Tuning an antibody against a bacterial DUF4258 protein

The target is a bacterial protein containing a DUF4258 domain. Its binding site spans several strands, the neighbouring loops and one helical patch.

Target sequence: MEIAISVTGVPIRLTYERWYHITENHDDLASCFHEVLEAVEKPDVVVRGNSGSYKAARNYGKKKWMVAVYREISKTDGFVITAYFLPTKPKGEVPWQRH

The binder is an antibody Fv that starts as: VH: EVQLVESGGGLIQPGGSLRLSCVVSGFSVDDYNMSWIRQAPGKGLEWVSVIDFHGNTDYADSVKGRFTISRDSSQNTLYLQMNSLRAEDTAVYYCAREGLGLDAWGQGTLVTVSS VL: DIQMTQSPSPLSASVGDRVTITCQASQDIYDLLNWYQQKPGKAPKLLIHDASNLQAGVPSRFSGSGSGTDFTFTISSLQPEDIATYYCQQGSDYAFTFGGGTKVEIK

Backbone model:
């Protein structure tokens, strides 16, 4: 449905169906559809998630980091798994960082 | 058009080694995440290993340190090197491509580890 | 690893019956749950990806639902060609993990 290009050049899909699932229990994400895509496309840091996922994180102010968890399945396809806010940047191995 | 064909299975004694091959056609082995999945006779499915399109690898705990996944772009082939084989490794081994789900599978190759 | 608990196993039903198989994950896997059909001597075939999305060419009598930890697979009217073992699989984390399988038989 909507696509953000990851830092490795992979198109990452966020479908409205997936978005509805993500927001069912995350009131703080309401109206943040485009901010999730922005975090994937223009993160401050990408952290390796457990087990083959990545966490694209973008700072949106004091103690407010948008984290989009996504998977790349091929050179031409990937998808957002979930998203959430954190008070600090996510921890883990950092394959990519904005300079 | 998409095809995956496994080979290299056979009968081997415990402690032995075997290399499985999976020749793919209709796509490049480098463009997709590729997995090995196994199924012991009469049992369920167990994921074994993955190589992602970036070249990162991961393994089930039961095979870690003994099995190595790799690929060869020029031959469009996925490999599983299996060392220190045990009786519990007896299974049909499938290669599979990761799409939305594991959307393409080979027909499997049987590995029997028996004294 | 994420544990996948699948029930029932096995299942006997008559042609035309509604068949329901459930799958429970040990932690939240969002909607990243896939369903496979495996006939004897064959590789598994993906039927449904991401809880509810039918693969192309899969008959509409197959459906799936659920999110979080509880998922359901339904055959609305069992046909003779649907005799197989069905597996759920979480696609959230490596190691990917499968349910124990449900062998569907005609009684």
């Amino acid at each position: 449905m909507e696509i953000a290009i990851s830092v490795t050049g992979v198109p990452i899909r966020l479908t409205y169906e997936r978005w509805y699932h993500i927001t069912e229990n995350h009131d703080d994400l309401a109206s943040c559809f485009h901010e999730v895509l922005e975090a994937v496309e223009k993160p401050d840091v990408v952290v390796r998630g457990n087990s083959g996922s990545y966490k694209a994180a973008r700072n949106y102010g004091k103690k407010k980091w948008m984290v989009a968890v996504y998977r790349e399945i091929s050179k031409t396809d990937g998808f957002v798994i979930t998203a959430y806010f954190l008070p600090t940047k996510p921890k883990g191995e950092v394959p990519w960082q904005r300079h | 058009e998409v095809q995956l064909v496994e080979s290299g299975g056979g009968l081997i004694q415990p402690g032995g080694s075997l290399r499985l091959s999976c020749v793919v056609s209709g796509f490049s082995v480098d463009d997709y995440n590729m997995s090995w999945i196994r199924q012991a006779p009469g049992k369920g499915l167990e994921w074994v290993s993955v190589i992602d399109f970036h070249g990162n690898t991961d393994y089930a705990d039961s095979v870690k340190g003994r099995f190595t996944i790799s690929r060869d772009s020029s031959q469009n082939t996925l490999y599983l090197q299996m060392n220190s084989l045990r009786a519990e490794d007896t299974a049909v081994y499938y290669c599979a491509r990761e799409g939305l789900g594991l959307d393409a599978w080979g027909q499997g190759t049987l590995v029997t580890v028996s004294s | 690893d994420i544990q996948m608990t699948q029930s029932p196993s096995p299942l006997s039903a008559s042609v035309g019956d509604r068949v329901t198989i459930t799958c429970q994950a040990s932690q939240d896997i969002y909607d990243l749950l896939n369903w496979y059909q495996q006939k004897p001597g064959k590789a598994p075939k993906l039927l449904i990806h991401d809880a509810s999305n039918l693969q192309a060419g899969v008959p509409s009598r197959f459906s799936g639902s659920g999110s979080g930890t509880d998922f359901t697979f339904t055959i609305s009217s069992l046909q003779p060609e649907d005799i197989a073992t069905y597996y759920c699989q979480q696609g959230s984390d490596y190691a990917f993990t499968f349910g124990g399988g449900t062998k569907v038989e005609i009684k």

Numbering is sequential along each chain, without an antibody scheme. The heavy chain mainly covers target E72 to K75, while the light chain meets target R18, S51, F79 and I81. Every structure and every effect on binding here is a computer prediction, not a measurement. Each mutant is built on and compared with the reference, meaning the best design so far.

1. Heavy-chain Y32 rests against target S74. What does changing Y to F at position 32 do to target engagement? Result: predicted engagement is about the same. Phenylalanine keeps the contact, so the hydroxyl looks dispensable.

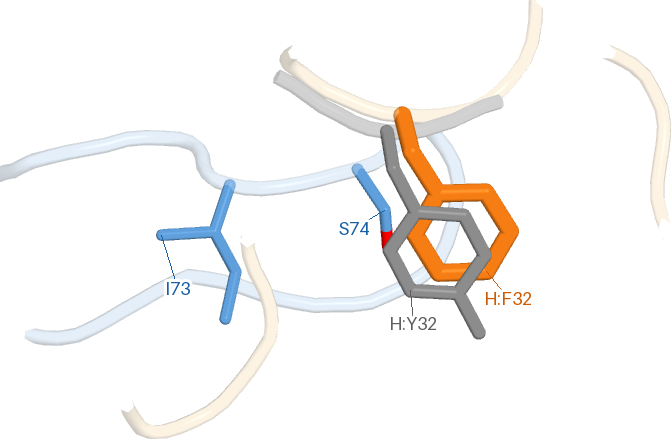
Heavy-chain Y to F at position 32 beside target I73 and S74, with the old side chain gray, the new one orange and target residues blue. In every panel, a dashed line is a polar contact in that particular model; the text follows the consensus of the predictions, so the two can differ.

2. Heavy-chain F53 lies against target V10 and E72 to K75, and light-chain D31 forms a salt bridge with target R18. Does F to R at position 53, with D to Q at position 31, weaken binding? Result: yes, predicted binding is far weaker. No reliable bound structure emerges. Losing either the ring or the charge pair could be responsible.

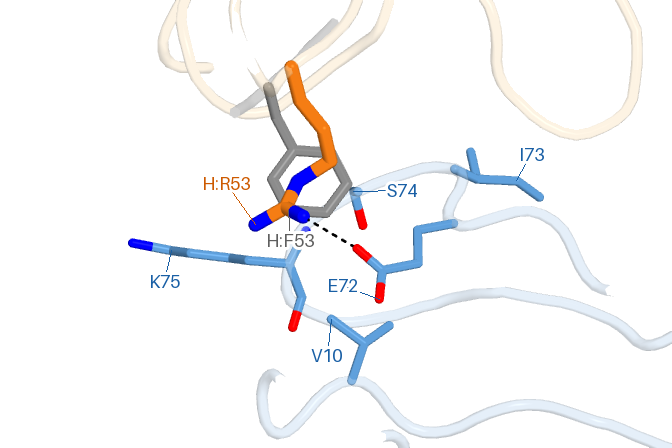
Heavy-chain F to R at position 53, with target V10 and E72 to K75.

3. Heavy-chain N33 hydrogen-bonds to the backbone of target E72 and I73, and light-chain D50 pairs with target R18. Is N to R at position 33, plus D to N at position 50, harmful or helpful? Result: very harmful, by prediction. The antibody cannot be placed confidently. Arginine may crowd the target backbone, and asparagine cannot form the salt bridge.

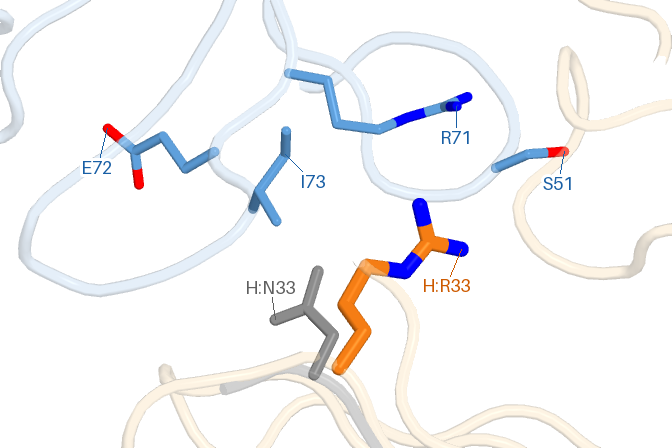
Heavy-chain N to R at position 33, with target S51 and R71 to I73.

4. Heavy-chain Y32 touches target S74, and light-chain L32 covers target F79 and I81. Would Y to G and L to G at these positions make a stronger or weaker candidate? Result: a far weaker one is predicted. The binding geometry becomes uncertain, perhaps because glycines remove packing and loosen both loops.

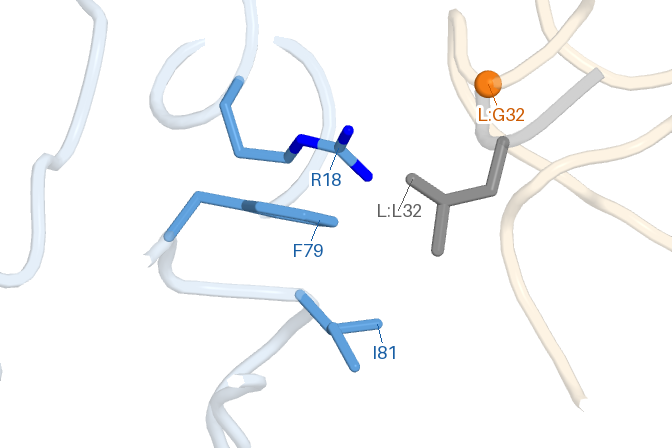
Light-chain L to G at position 32, with target R18, F79 and I81.

5. Heavy-chain D31 holds target K75 through packing, a backbone hydrogen bond and a salt bridge, while heavy-chain D58 grazes target S51. What happens to affinity with D to Y at position 31 and D to N at position 58? Result: computed affinity holds steady. The tyrosine keeps all but the salt bridge, which therefore seems optional. The asparagine makes no consistent contact.

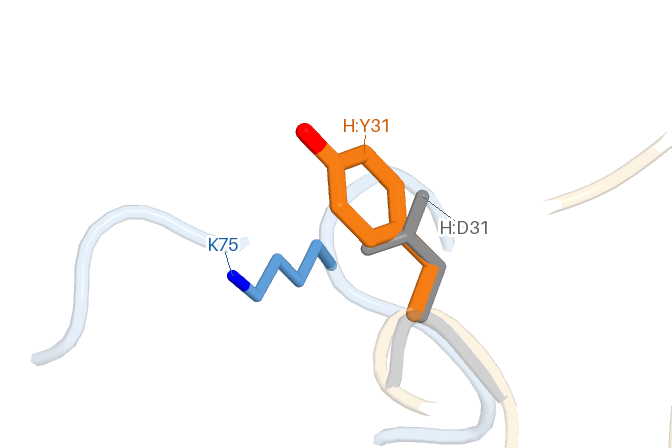
Heavy-chain D to Y at position 31, with target K75.

6. The backbone of light-chain S92 hydrogen-bonds to target R71. True or false: with S to Y at position 92, the mutant binds less well than the reference. Result: false, it is predicted to bind about as well. Tyrosine keeps the bond and reaches target I81, but light-chain Y30 leaves that residue and two contacts with target S51 disappear. Gains and losses may cancel.

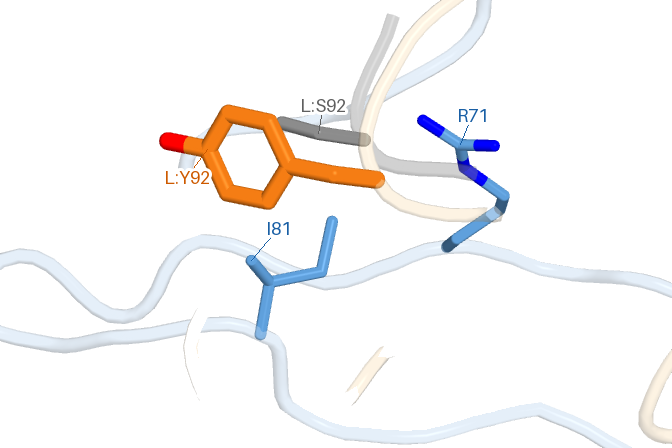
Light-chain S to Y at position 92, with target R71 and I81.

7. Light-chain Y30 sits against target I81 and T82. How does Y to F at position 30 affect engagement? Result: essentially no change is predicted. Both contacts survive, suggesting that the ring does the work.

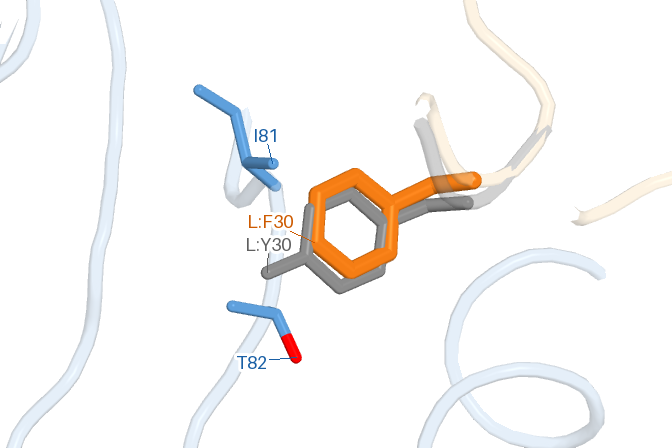
Light-chain Y to F at position 30, with target I81 and T82.

8. Heavy-chain F53 spans target V10 and E72 to K75, while heavy-chain G99 brushes target I73. Does F to Q at position 53, with G to A at position 99, weaken binding? Result: yes, modelled binding weakens. Glutamine hydrogen-bonds to target E72, S74 and K75 but no longer packs against V10, E72 or I73, and alanine adds little contact. The new bonds may not repay the lost packing, though neither change is tested alone.

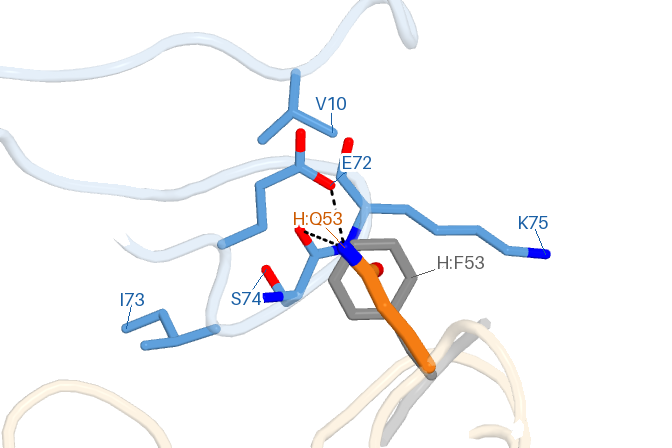
Heavy-chain F to Q at position 53, with target V10 and E72 to K75.

9. Light-chain Y94 lies on target S51 and G52, with two hydrogen bonds from its backbone to that serine. Is Y to Q at position 94 harmful or helpful? Result: it is predicted to help, and this mutant becomes the reference. Glutamine keeps the packing and the backbone-to-backbone bond. Target R71 gains a salt bridge with heavy-chain E98 and switches its backbone partner from light-chain S92 to G91. The benefit may come from this rearrangement.

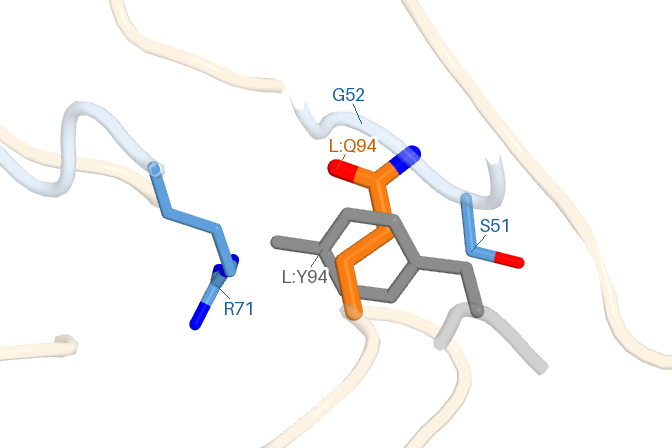
Light-chain Y to Q at position 94, with target S51, G52 and R71.

10. Heavy-chain G99 skims target I73, and light-chain L32 now nestles against target R18, F79 and I81. Would G to N at position 99, with L to Y at position 32, bind more strongly or more weakly? Result: far more weakly, by prediction. Tyrosine hydrogen-bonds to target R18 and the V80 backbone but loses I81, while asparagine hardly engages. Either residue may be too large for its place.

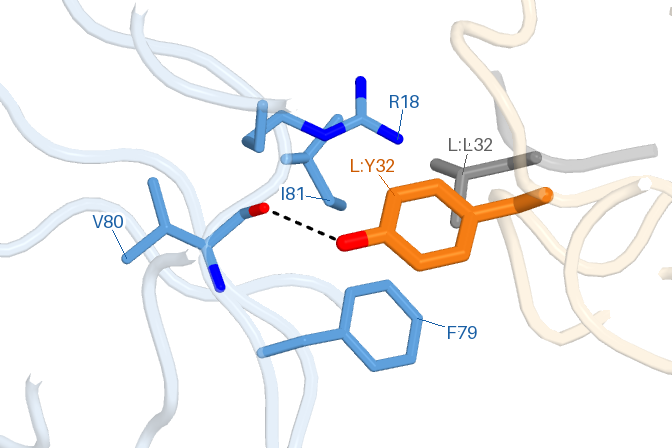
Light-chain L to Y at position 32, with target R18 and F79 to I81.

11. Heavy-chain F53 covers target V10 and E72 to K75, and heavy-chain G99 just reaches target I73. What happens to affinity with F to Y at position 53 and G to F at position 99? Result: predicted affinity falls sharply. There is no trustworthy bound structure to inspect, but added bulk at either position could spoil the fit.

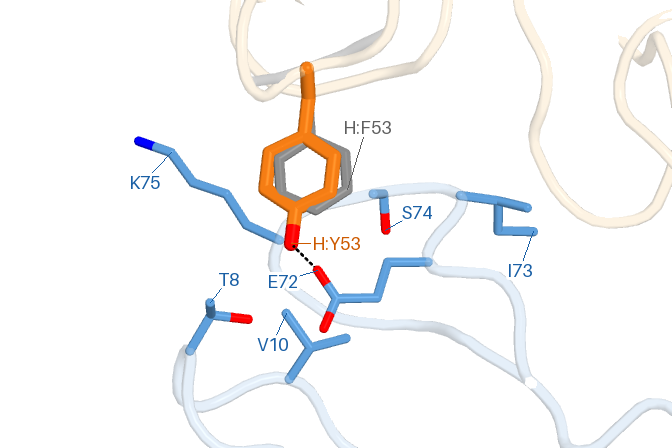
Heavy-chain F to Y at position 53, with target T8, V10 and E72 to K75.

12. Heavy-chain E98 pairs with target R71 and leans on I73, while light-chain Y30 contacts target H21, I81 and T82. True or false: E to D at position 98, with Y to I at position 30, reduces binding. Result: true, predicted binding drops. Aspartate loses the salt bridge, probably because it is shorter. Isoleucine touches target H21 and I22 but leaves the strand, and backbone bonds to target I73 and K75 also vanish.

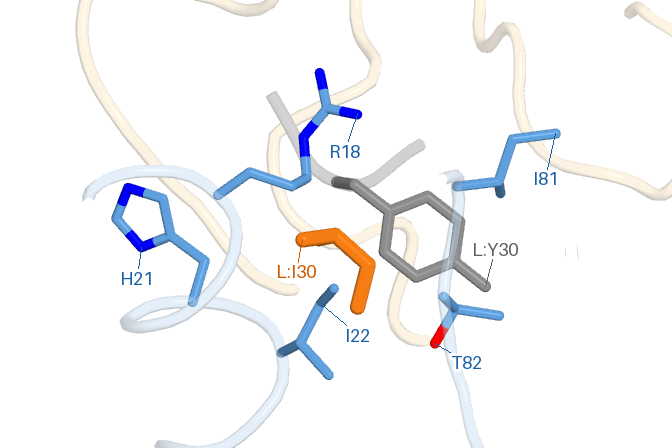
Light-chain Y to I at position 30, with target H21, I22, I81 and T82.

13. Heavy-chain E98 contacts target R71 and I73. What does E to I at position 98 alone do to engagement? Result: much weaker engagement is predicted. The salt bridge goes, and other heavy-chain residues lose packing against target V10, I73 and K75. A few contacts form elsewhere, but glutamate's charge and reach appear to hold this region together.

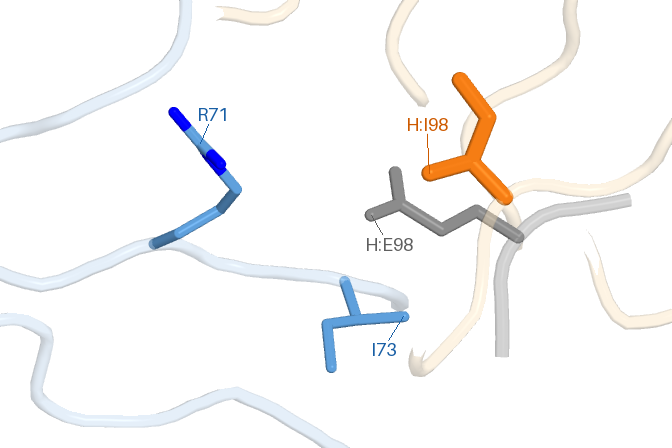
Heavy-chain E to I at position 98, with target R71 and I73.

14. Light-chain L32 fits against target R18, F79 and I81. Does L to Q at position 32 weaken binding? Result: yes, computed binding is far weaker. Of those contacts, only target F79 remains. A polar amide probably suits this greasy patch poorly, even at a similar size.

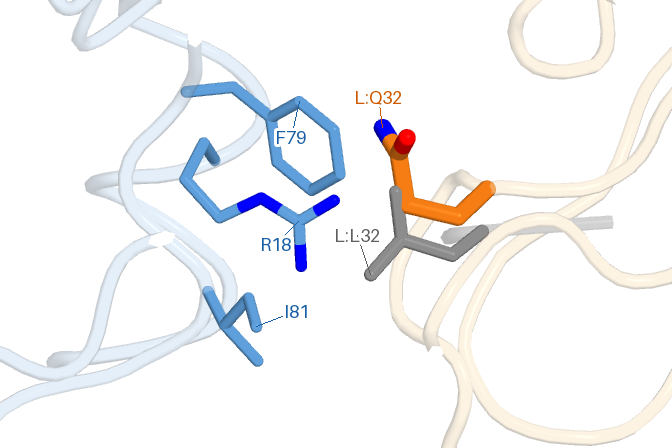
Light-chain L to Q at position 32, with target R18, F79 and I81.

15. Heavy-chain Y32 meets target S74, and light-chain Y30 meets target H21, I81 and T82. Is Y to R at position 32, with Y to L at position 30, harmful or helpful? Result: it is predicted to be harmful. Arginine only grazes target I73 and S74, leucine keeps just target H21, and heavy-chain D31 loses its packing and backbone bond with target K75. Either missing ring could explain this.

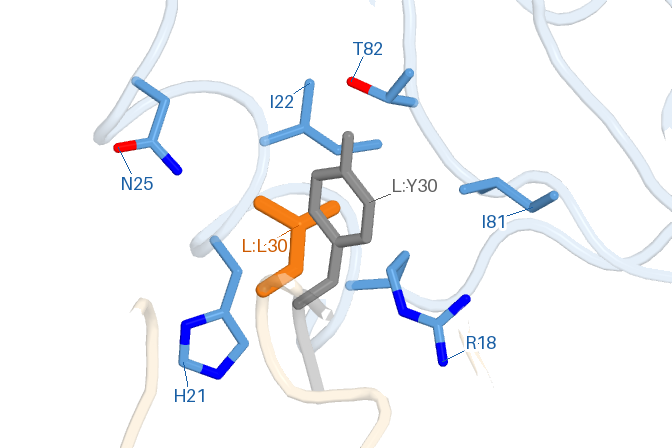
Light-chain Y to L at position 30, with target H21, I81, T82 and nearby residues.

16. Light-chain D93 touches target S51, and light-chain Q94 lies on target S51 and G52. Would D to N at position 93, with Q to R at position 94, make a stronger or weaker candidate? Result: a far weaker one is expected. Their packing persists, but the backbone bond to target S51 is lost, as is heavy-chain D31's packing on target K75. The more positive loop may sit badly near target R48 and R71.

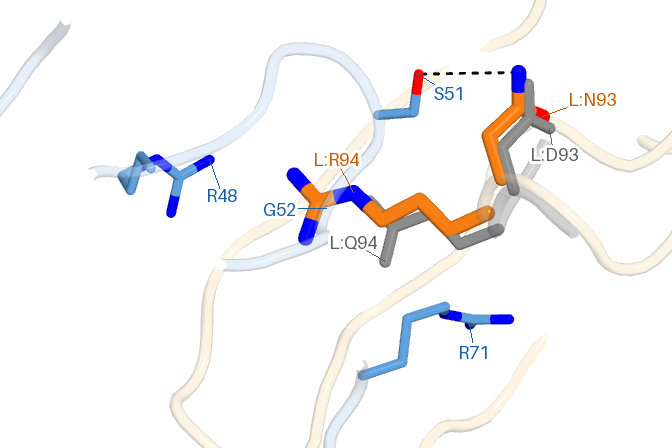
Light-chain D to N at position 93 and Q to R at position 94, with target R48, S51, G52 and R71.

17. Light-chain S92 now only brushes target R71 and I81, and light-chain D93 rests on target S51. What happens to affinity with S to V at position 92 and D to N at position 93? Result: predicted affinity rises, and this mutant becomes the reference. The contacts are essentially unchanged and do not explain the gain, which cannot be assigned to either change. Since the same asparagine appears in mutant 16, arginine looks the likelier cause of that loss.

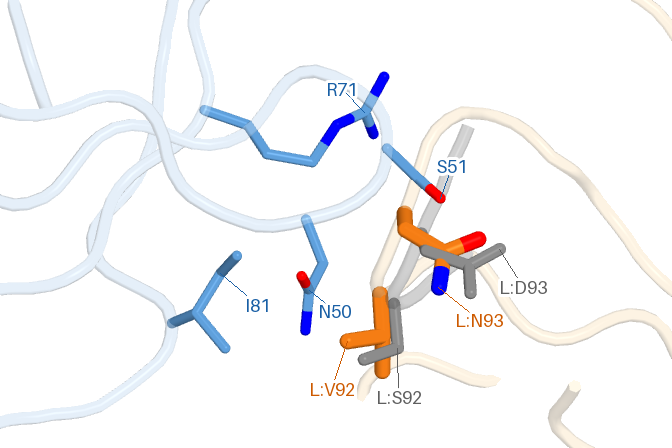
Light-chain S to V at position 92 and D to N at position 93, with target N50, S51, R71 and I81.

The best design overall is mutant 17, which carries three light-chain changes: S to V at position 92, D to N at position 93 and Y to Q at position 94. Its interface is confidently modelled, and its predicted binding is far better than at the start.

Final sequence: VH: EVQLVESGGGLIQPGGSLRLSCVVSGFSVDDYNMSWIRQAPGKGLEWVSVIDFHGNTDYADSVKGRFTISRDSSQNTLYLQMNSLRAEDTAVYYCAREGLGLDAWGQGTLVTVSS VL: DIQMTQSPSPLSASVGDRVTITCQASQDIYDLLNWYQQKPGKAPKLLIHDASNLQAGVPSRFSGSGSGTDFTFTISSLQPEDIATYYCQQGVNQAFTFGGGTKVEIK

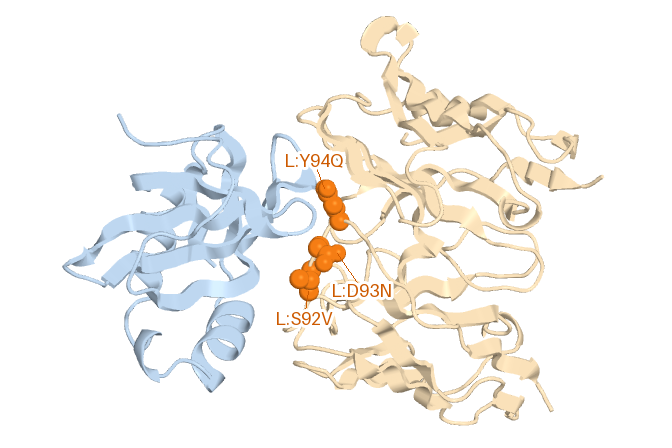
The final complex, with the target pale blue, the binder pale orange and side chains that differ from the start as orange spheres.

So what does this target want? Most clearly, the predictions favor glutamate at heavy-chain position 98 to pair with target R71, and leucine at light-chain position 32 to cover target F79 and I81. Beside the target S51 loop, they favor glutamine at light-chain position 94, preceded by valine and asparagine as a pair.

With less certainty, because the losses come from paired changes, they favor keeping heavy-chain F53 and N33 against target E72 and I73, aromatic rings at heavy-chain position 32 and light-chain position 30, and acidic light-chain residues facing target R18. They argue against arginine at heavy-chain positions 32, 33 and 53 or light-chain position 94, against enlarging heavy-chain G99, and against trading hydrophobic packing for extra hydrogen bonds.